# Fitting a nanobody to a HEAT repeat protein

How does a binder cover greasy side chains without stranding the charges that lie among them? That is the problem posed by this largely helical site on a HEAT repeat domain-containing protein from Oscillatoriales. The binder is a nanobody, numbered sequentially along its chain. All structures and outcomes here are predicted, and none is measured.

Target sequence: MIEDKSVKTSNVQNSVISTGNVVGNITNTHSTSAQQKNLTEAAAEIQQLLAQLSQSYPTTTAKEKRDLAIKAIEEIDKNPDIKAKVINALRAGGTAALMELINNPVVRILTPMLDSLLEDAN

Starting nanobody: QVQLQESGGGLVQAGGSLRLSCAVSGSTIGIESMDWYRQAPGKQRELVASLDYYGDTDYADSVKGRFTITRDNAKNTVYLQMNSLKPEDTAVYYCHALKFVRGSSSGFEDYWGQGTQVTVSS

This is the structural model for those sequences.
């Protein structure tokens, strides 16, 4: 079971208005191995994409991070296979769980963008 | 899509305090930051304070230590507490949201309130 520590410092306290509840950050460790595989596969796709983009685009400033994040979302939108993996992972485990598996400077900017991607898919 | 409504401006003597409010309505999904800008007569609009998705803040050097941006997610409201006011703080203050919008040509859209006048007399 993934330890549920998010409630104590709560996304409510640290979030801009769009994410004022904490429900979406809780991960149920009773998830099937198929659901965990979905999270891992989507995270790997996003991690690889961000690594490729970072070779060509800097991430020093806030604007540079936003620009790279936009390019990443655009690339996900262009690839139906990757997009489906990402949407399924977001539905199964939530944005917070997916983003915890990704190591990149733009993760904090990507999180509200992935929330938007999921809303449009629903 | 998102609408912003400022209040709390007025006339105050130097050294005084005001608290500005920005009521947020509509969809907040995709909001990267909520910000306060100001514009004095004959000057360019300038960033005063910023509050990002995760609750991290940033301030213009001219207001650091005197102004504090906060939010109340239960009320969908962002605040600017302005202490130790100076005549040079006189301006129209604008609430601003930077929101990711899929399908827009720039990726991000700016949303502005109507502004509220702050006048600091000596």
């Amino acid at each position: 079971m993934i330890e549920d520590k998010s409630v104590k410092t709560s996304n409510v306290q640290n979030s801009v208005i769009s994410t004022g509840n904490v429900v979406g950050n809780i991960t149920n460790t009773h998830s099937t191995s198929a659901q965990q595989k979905n999270l891992t596969e989507a995270a790997a796709e996003i991690q690889q994409l961000l690594a490729q983009l970072s070779q060509s685009y800097p991430t020093t400033t806030a604007k540079e991070k936003r620009d790279l994040a936009i390019k990443a979302i655009e690339e996900i939108d262009k690839n139906p296979d990757i997009k489906a993996k990402v949407i399924n992972a977001l539905r199964a485990g939530g944005t917070a769980a997916l983003m915890e598996l990704i190591n990149n400077p733009v993760v904090r900017i990507l999180t509200p963008m992935l929330d938007s991607l999921l809303e449009d898919a629903n | 899509q998102v609408q912003l409504q400022e209040s709390g401006g007025g006339l105050v003597q130097a050294g005084g305090s005001l608290r500005l409010s920005c009521a947020v309505s509509g969809s907040t999904i995709g909001i990267e930051s909520m910000d306060w800008y100001r514009q004095a007569p004959g000057k360019q609009r300038e960033l005063v304070a910023s509050l990002d998705y995760y609750g991290d803040t940033d301030y213009a050097d001219s207001v650091k230590g005197r102004f504090t941006i906060t939010r109340d997610n239960a009320k969908n409201t962002v605040y600017l507490q302005m202490n130790s006011l100076k005549p040079e703080d006189t301006a129209v203050y604008y609430c601003h949201a930077l929101k990711f919008v899929r399908g827009s040509s720039s990726g991000f859209e700016d949303y502005w309130g109507q502004g509220t006048q702050v006048t600091v007399s000596s």

Each variant adds one mutation to the best design so far and is compared with it.

## The CDR1 loop

What happens when Glu32Met swaps an acid for a nonpolar side chain?

Result: The variant ranks lower. The binder's Glu32 rests against the target's Ile109, which might seem to suit methionine, yet the complex can no longer be placed reliably. The position may need a polar tip.

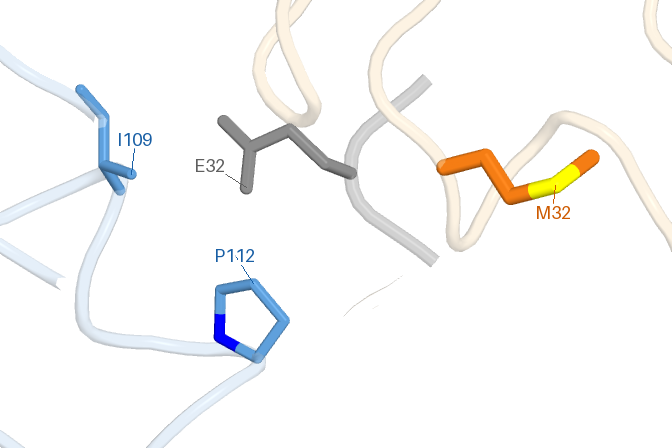
Glu32Met near Ile109 and Pro112, with the old side chain gray, the new one orange and target residues blue. Each close-up shows one of several predicted models, with close polar atoms joined by dashes; only those that persist from model to model count as bonds in the text.

How does Gly30Arg fare?

Result: It is predicted to be deleterious. The binder's Gly30 only grazes the target's Ser18 and Pro112, and with arginine no dependable binding arrangement emerges. The loop may need glycine's small size or backbone freedom.

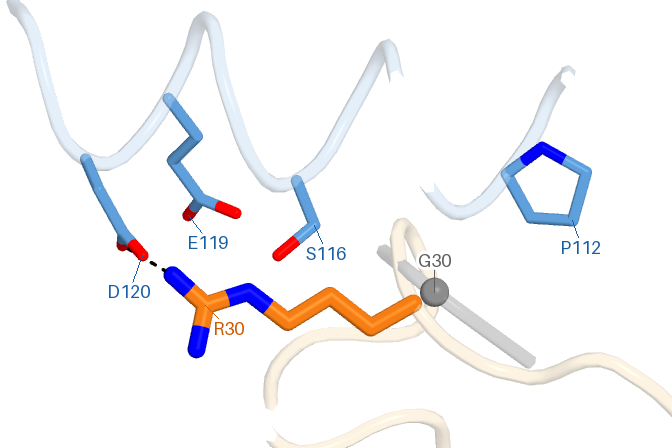
Gly30Arg with the target's Pro112, Ser116, Glu119 and Asp120.

## The contact surfaces of CDR2 and CDR3

What does removing a hydroxyl from CDR2 with Tyr54Phe do?

Result: It is computed to be favorable and is carried forward. Both rings lie against the target's Arg108 and Thr111, but phenylalanine gives up the hydrogen bond to Thr111, and the binder shifts. Ring contact seems to matter more than that bond.

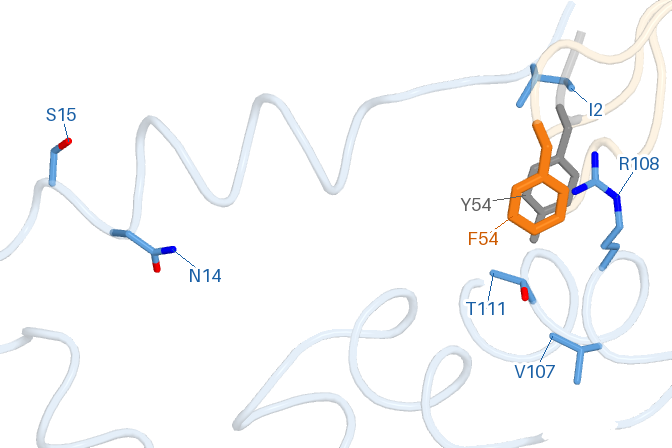
Tyr54Phe with target residues including Val107, Arg108 and Thr111.

What follows from reversing a charge in CDR3 with Arg102Glu?

Result: The variant ranks far lower. The binder's Arg102 forms salt bridges with the target's Asp77 and Asp120, despite the like charge of its Lys83 nearby. With glutamate the prediction settles on no reliable complex, probably because both aspartates repel it.

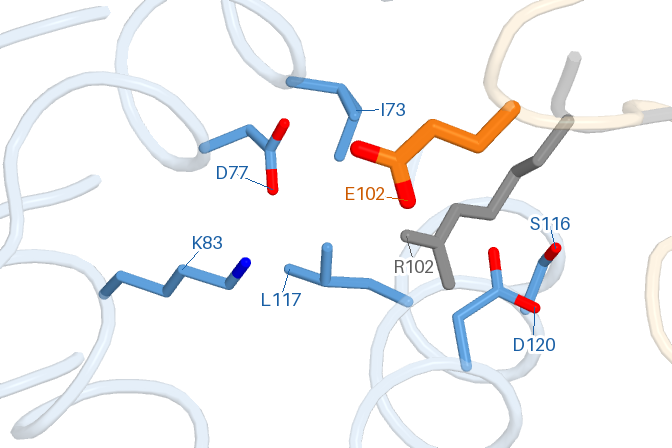
Arg102Glu with target residues including Asp77, Lys83 and Asp120.

And what of Leu98Asp, which adds a charge to the same loop?

Result: This is predicted to be beneficial and is kept. Leucine merely leans on the target's Arg66, whereas aspartate forms a salt bridge with it, a likely source of the gain. The binder also shifts, bringing its Glu32 against the target's Pro112.

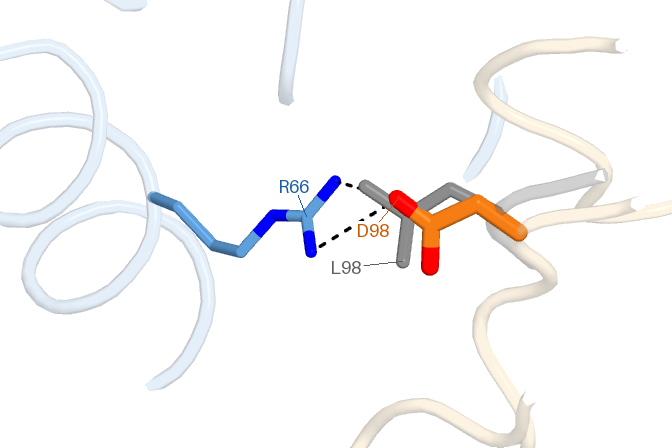
Leu98Asp beside the target's Arg66.

How does CDR3 respond to the smaller side chain of Phe108Val?

Result: The mutation is computed to be strongly unfavorable. The binder's Phe108 spans the target's Arg66, Ile70 and Met113, while valine reaches only Arg66. In the rearranged complex, the binder's Glu32 trades Ile109 for a salt bridge with Arg66, its Phe100 picks up Ile70, and its Arg102 leaves Ser116. The new contacts apparently cannot replace the ring.

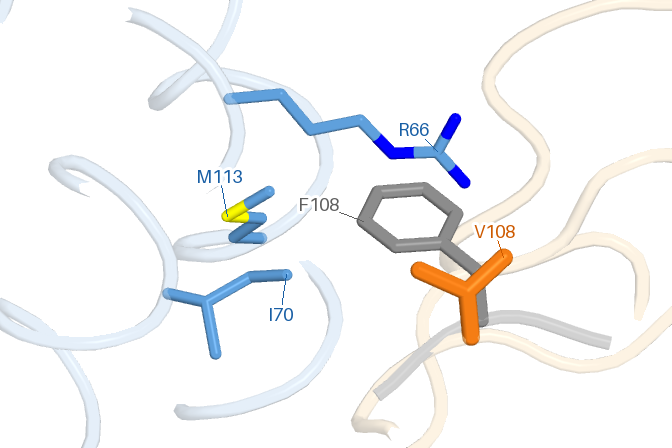
Phe108Val with the target's Arg66, Ile70 and Met113.

With Asp98 in place, what does returning to tyrosine through Phe54Tyr do?

Result: It ranks lower. The hydrogen bond to the target's Thr111 returns, but the ring's packing against that residue goes. The binder's Glu32 and Arg102 also lose touch with Ile109 and Ser116, respectively. Phenylalanine is thus preferred in both backgrounds.

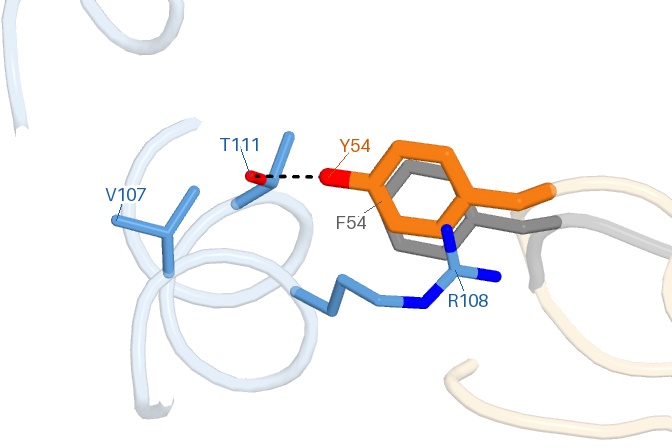
Phe54Tyr with the target's Val107, Arg108 and Thr111.

What is the effect of Asp56Pro in CDR2?

Result: The prediction is unfavorable. The binder's Asp56 makes a salt bridge with the target's Arg108, which proline hardly reaches, and the binder moves. The lost charge is a plausible cause, though proline also restricts the backbone.

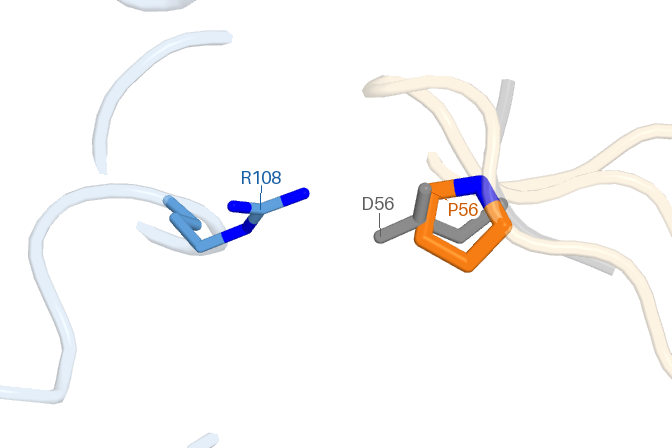
Asp56Pro beside the target's Arg108.

## Side chains across all three loops

Back in CDR1, how does an amide compare with an acid in Glu32Gln?

Result: The variant ranks higher and becomes the best design so far. Glutamine stays against the target's Ile109 and Pro112 and adds a hydrogen bond to the Ile109 backbone. Its amide can donate to a backbone carbonyl, as neither charged glutamate nor methionine can, which may explain the preference. The binder resettles, and its Arg102 gains contact with Ile73 and a hydrogen bond to the Ser116 backbone.

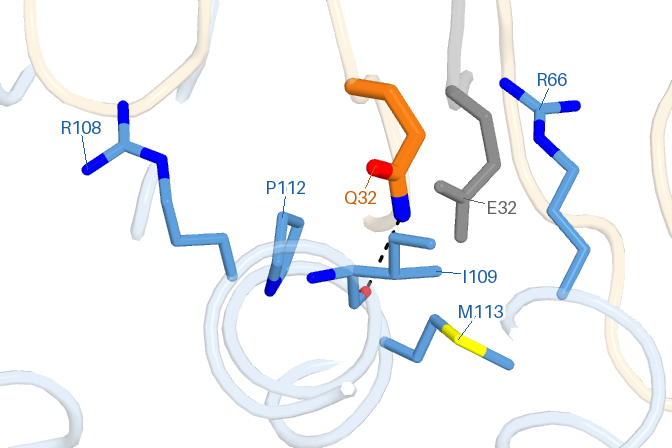
Glu32Gln with target residues including Ile109, Pro112 and Met113.

What happens when Phe54Leu puts a branched side chain in CDR2?

Result: It is predicted to be strongly deleterious. Leucine holds on to the target's Arg108 but loses Thr111 as the binder shifts. Hydrophobicity alone seems insufficient, since phenylalanine, the best of the three residues tried, offers a flat face that covers both.

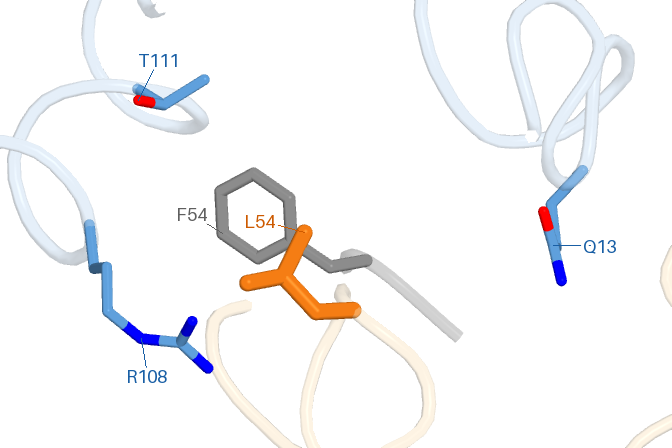
Phe54Leu with the target's Gln13, Arg108 and Thr111.

How does the nearby Asp52Leu compare?

Result: This variant ranks lower. By now the binder's Asp52 also forms a salt bridge with the target's Arg108. Leucine finds no lasting partner and the binder moves, suggesting that Asp56 alone does not satisfy this arginine as well as the pair does.

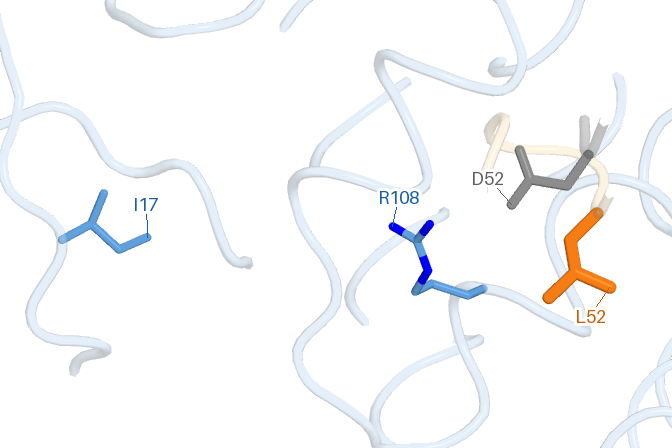
Asp52Leu with the target's Ile17 and Arg108.

What does the larger ring of Phe108Trp bring to CDR3?

Result: The change is computed to be unfavorable. Tryptophan keeps the target's Arg66, Ile70 and Met113 and adds Ile109, so the contacts do not explain the drop. Touching more of the target need not improve a design.

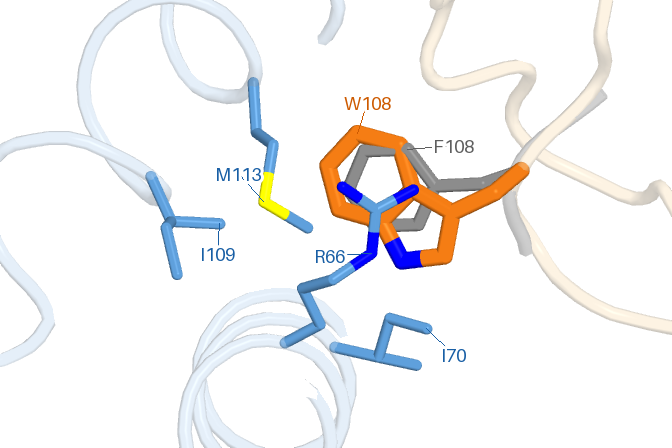
Phe108Trp with the target's Arg66, Ile70, Ile109 and Met113.

What about Phe100Leu, at the other phenylalanine of CDR3?

Result: It ranks far lower. The binder's Phe100 covers the target's Ile70, Ile73, Met113 and Ser116, of which leucine retains only Met113. The binder shifts and its Arg102 loses Ile73 and Ser116, including the backbone hydrogen bond. The ring probably both fills this patch and positions the loop.

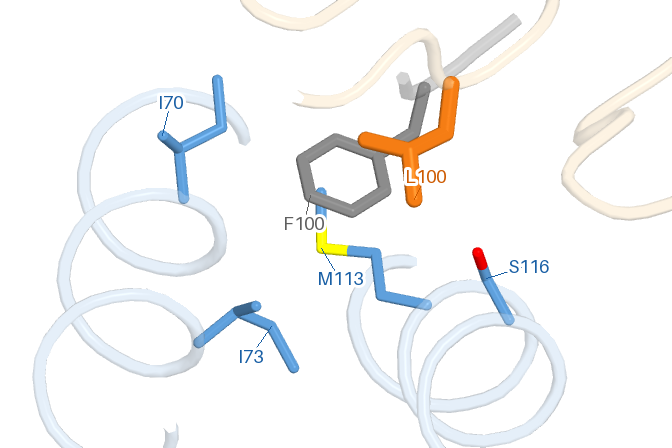
Phe100Leu with the target's Ile70, Ile73, Met113 and Ser116.

## Positions 55, 34 and 102 of the binder

What comes of adding an acid to CDR2 with Gly55Asp?

Result: It is predicted to be neutral and is not kept. Neither glycine nor aspartate touches the target consistently, so the charge has no evident partner.

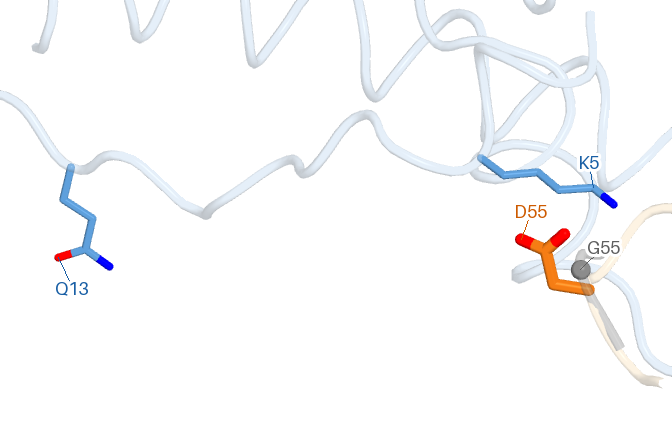
Gly55Asp with the target's Lys5 and Gln13.

And the uncharged counterpart, Gly55Asn?

Result: The ranking is about the same, and glycine stays. Asparagine likewise makes no lasting contact, suggesting that this position lies outside the working interface.

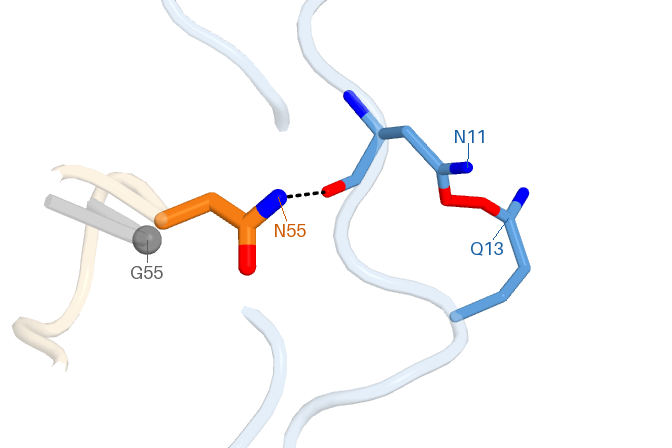
Gly55Asn with the target's Asn11 and Gln13.

How does Met34Lys in CDR1 fare?

Result: It is computed to be neutral and is left behind. Lysine gives up methionine's contact with the target's Ile17, while a shift lets the binder's Gly30 form a backbone-to-backbone hydrogen bond with Pro112. The changes may cancel, or both may matter little.

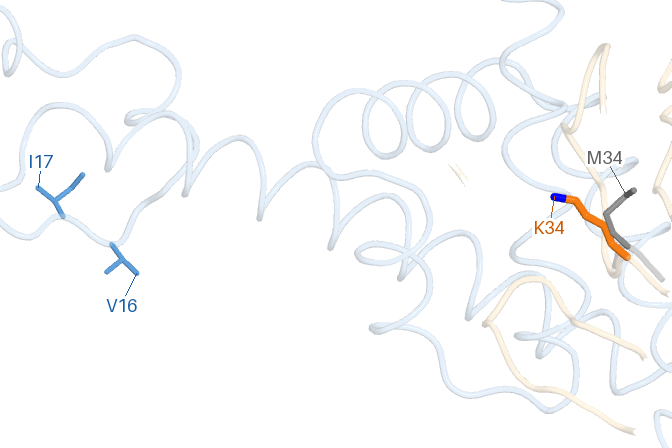
Met34Lys with the target's Val16 and Ile17.

What does Arg102His do in CDR3?

Result: It is predicted to be beneficial and is adopted. Histidine replaces arginine's salt bridges to the target's Asp77 and Asp120 with hydrogen bonds. It lies against both, along with Ser116 and Leu117, though it loses Ile73. After a shift, the backbones of the binder's His102 and Phe100 both hydrogen-bond to Ser116. Being mostly uncharged, histidine may satisfy the acids while avoiding arginine's repulsion from Lys83.

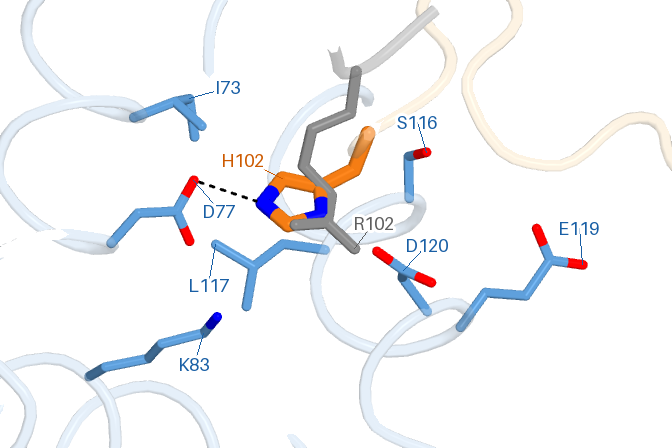
Arg102His with target residues including Asp77, Lys83, Ser116 and Asp120.

## The assembled interface

The best design overall carries Glu32Gln/Tyr54Phe/Leu98Asp/Arg102His. It ranks far higher than the start, and its interface is predicted with confidence.

Final nanobody: QVQLQESGGGLVQAGGSLRLSCAVSGSTIGIQSMDWYRQAPGKQRELVASLDYFGDTDYADSVKGRFTITRDNAKNTVYLQMNSLKPEDTAVYYCHADKFVHGSSSGFEDYWGQGTQVTVSS

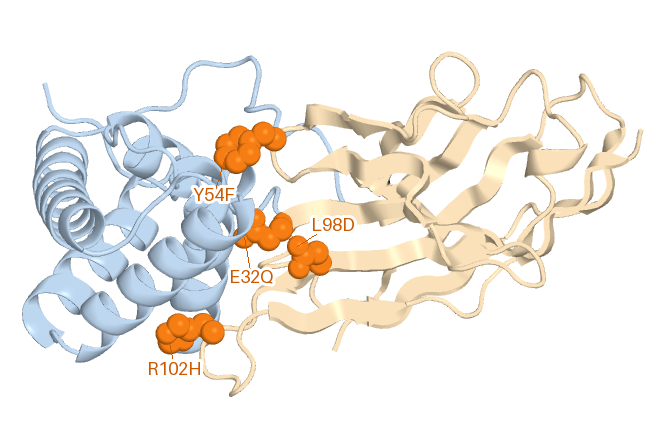
The final complex, with the target pale blue, the binder pale orange and side chains that differ from the start as orange spheres.

## What this target wants from a binder

The predictions favor phenylalanine at three binder positions: 54 against the target's Arg108 and Thr111, 100 against Met113 and Ser116, and 108 against Arg66, Ile70 and Met113. Smaller aliphatic replacements are very costly at all three, and tyrosine at 54 and tryptophan at 108 also rank lower.

Around these rings, they favor matched polar partners: aspartates at binder positions 52 and 56 for the target's Arg108, aspartate at 98 for Arg66, glutamine at 32 for the Ile109 backbone, and histidine at 102 for Asp77 and Asp120. The binder's Tyr53 and Ile29 also contact the helix bearing Asp115, but their importance is untested.

The predictions argue against an acid at binder position 102, methionine at 32, arginine at 30, and giving up either CDR2 aspartate. Positions 34 and 55 tolerate the polar residues tried but gain nothing from them.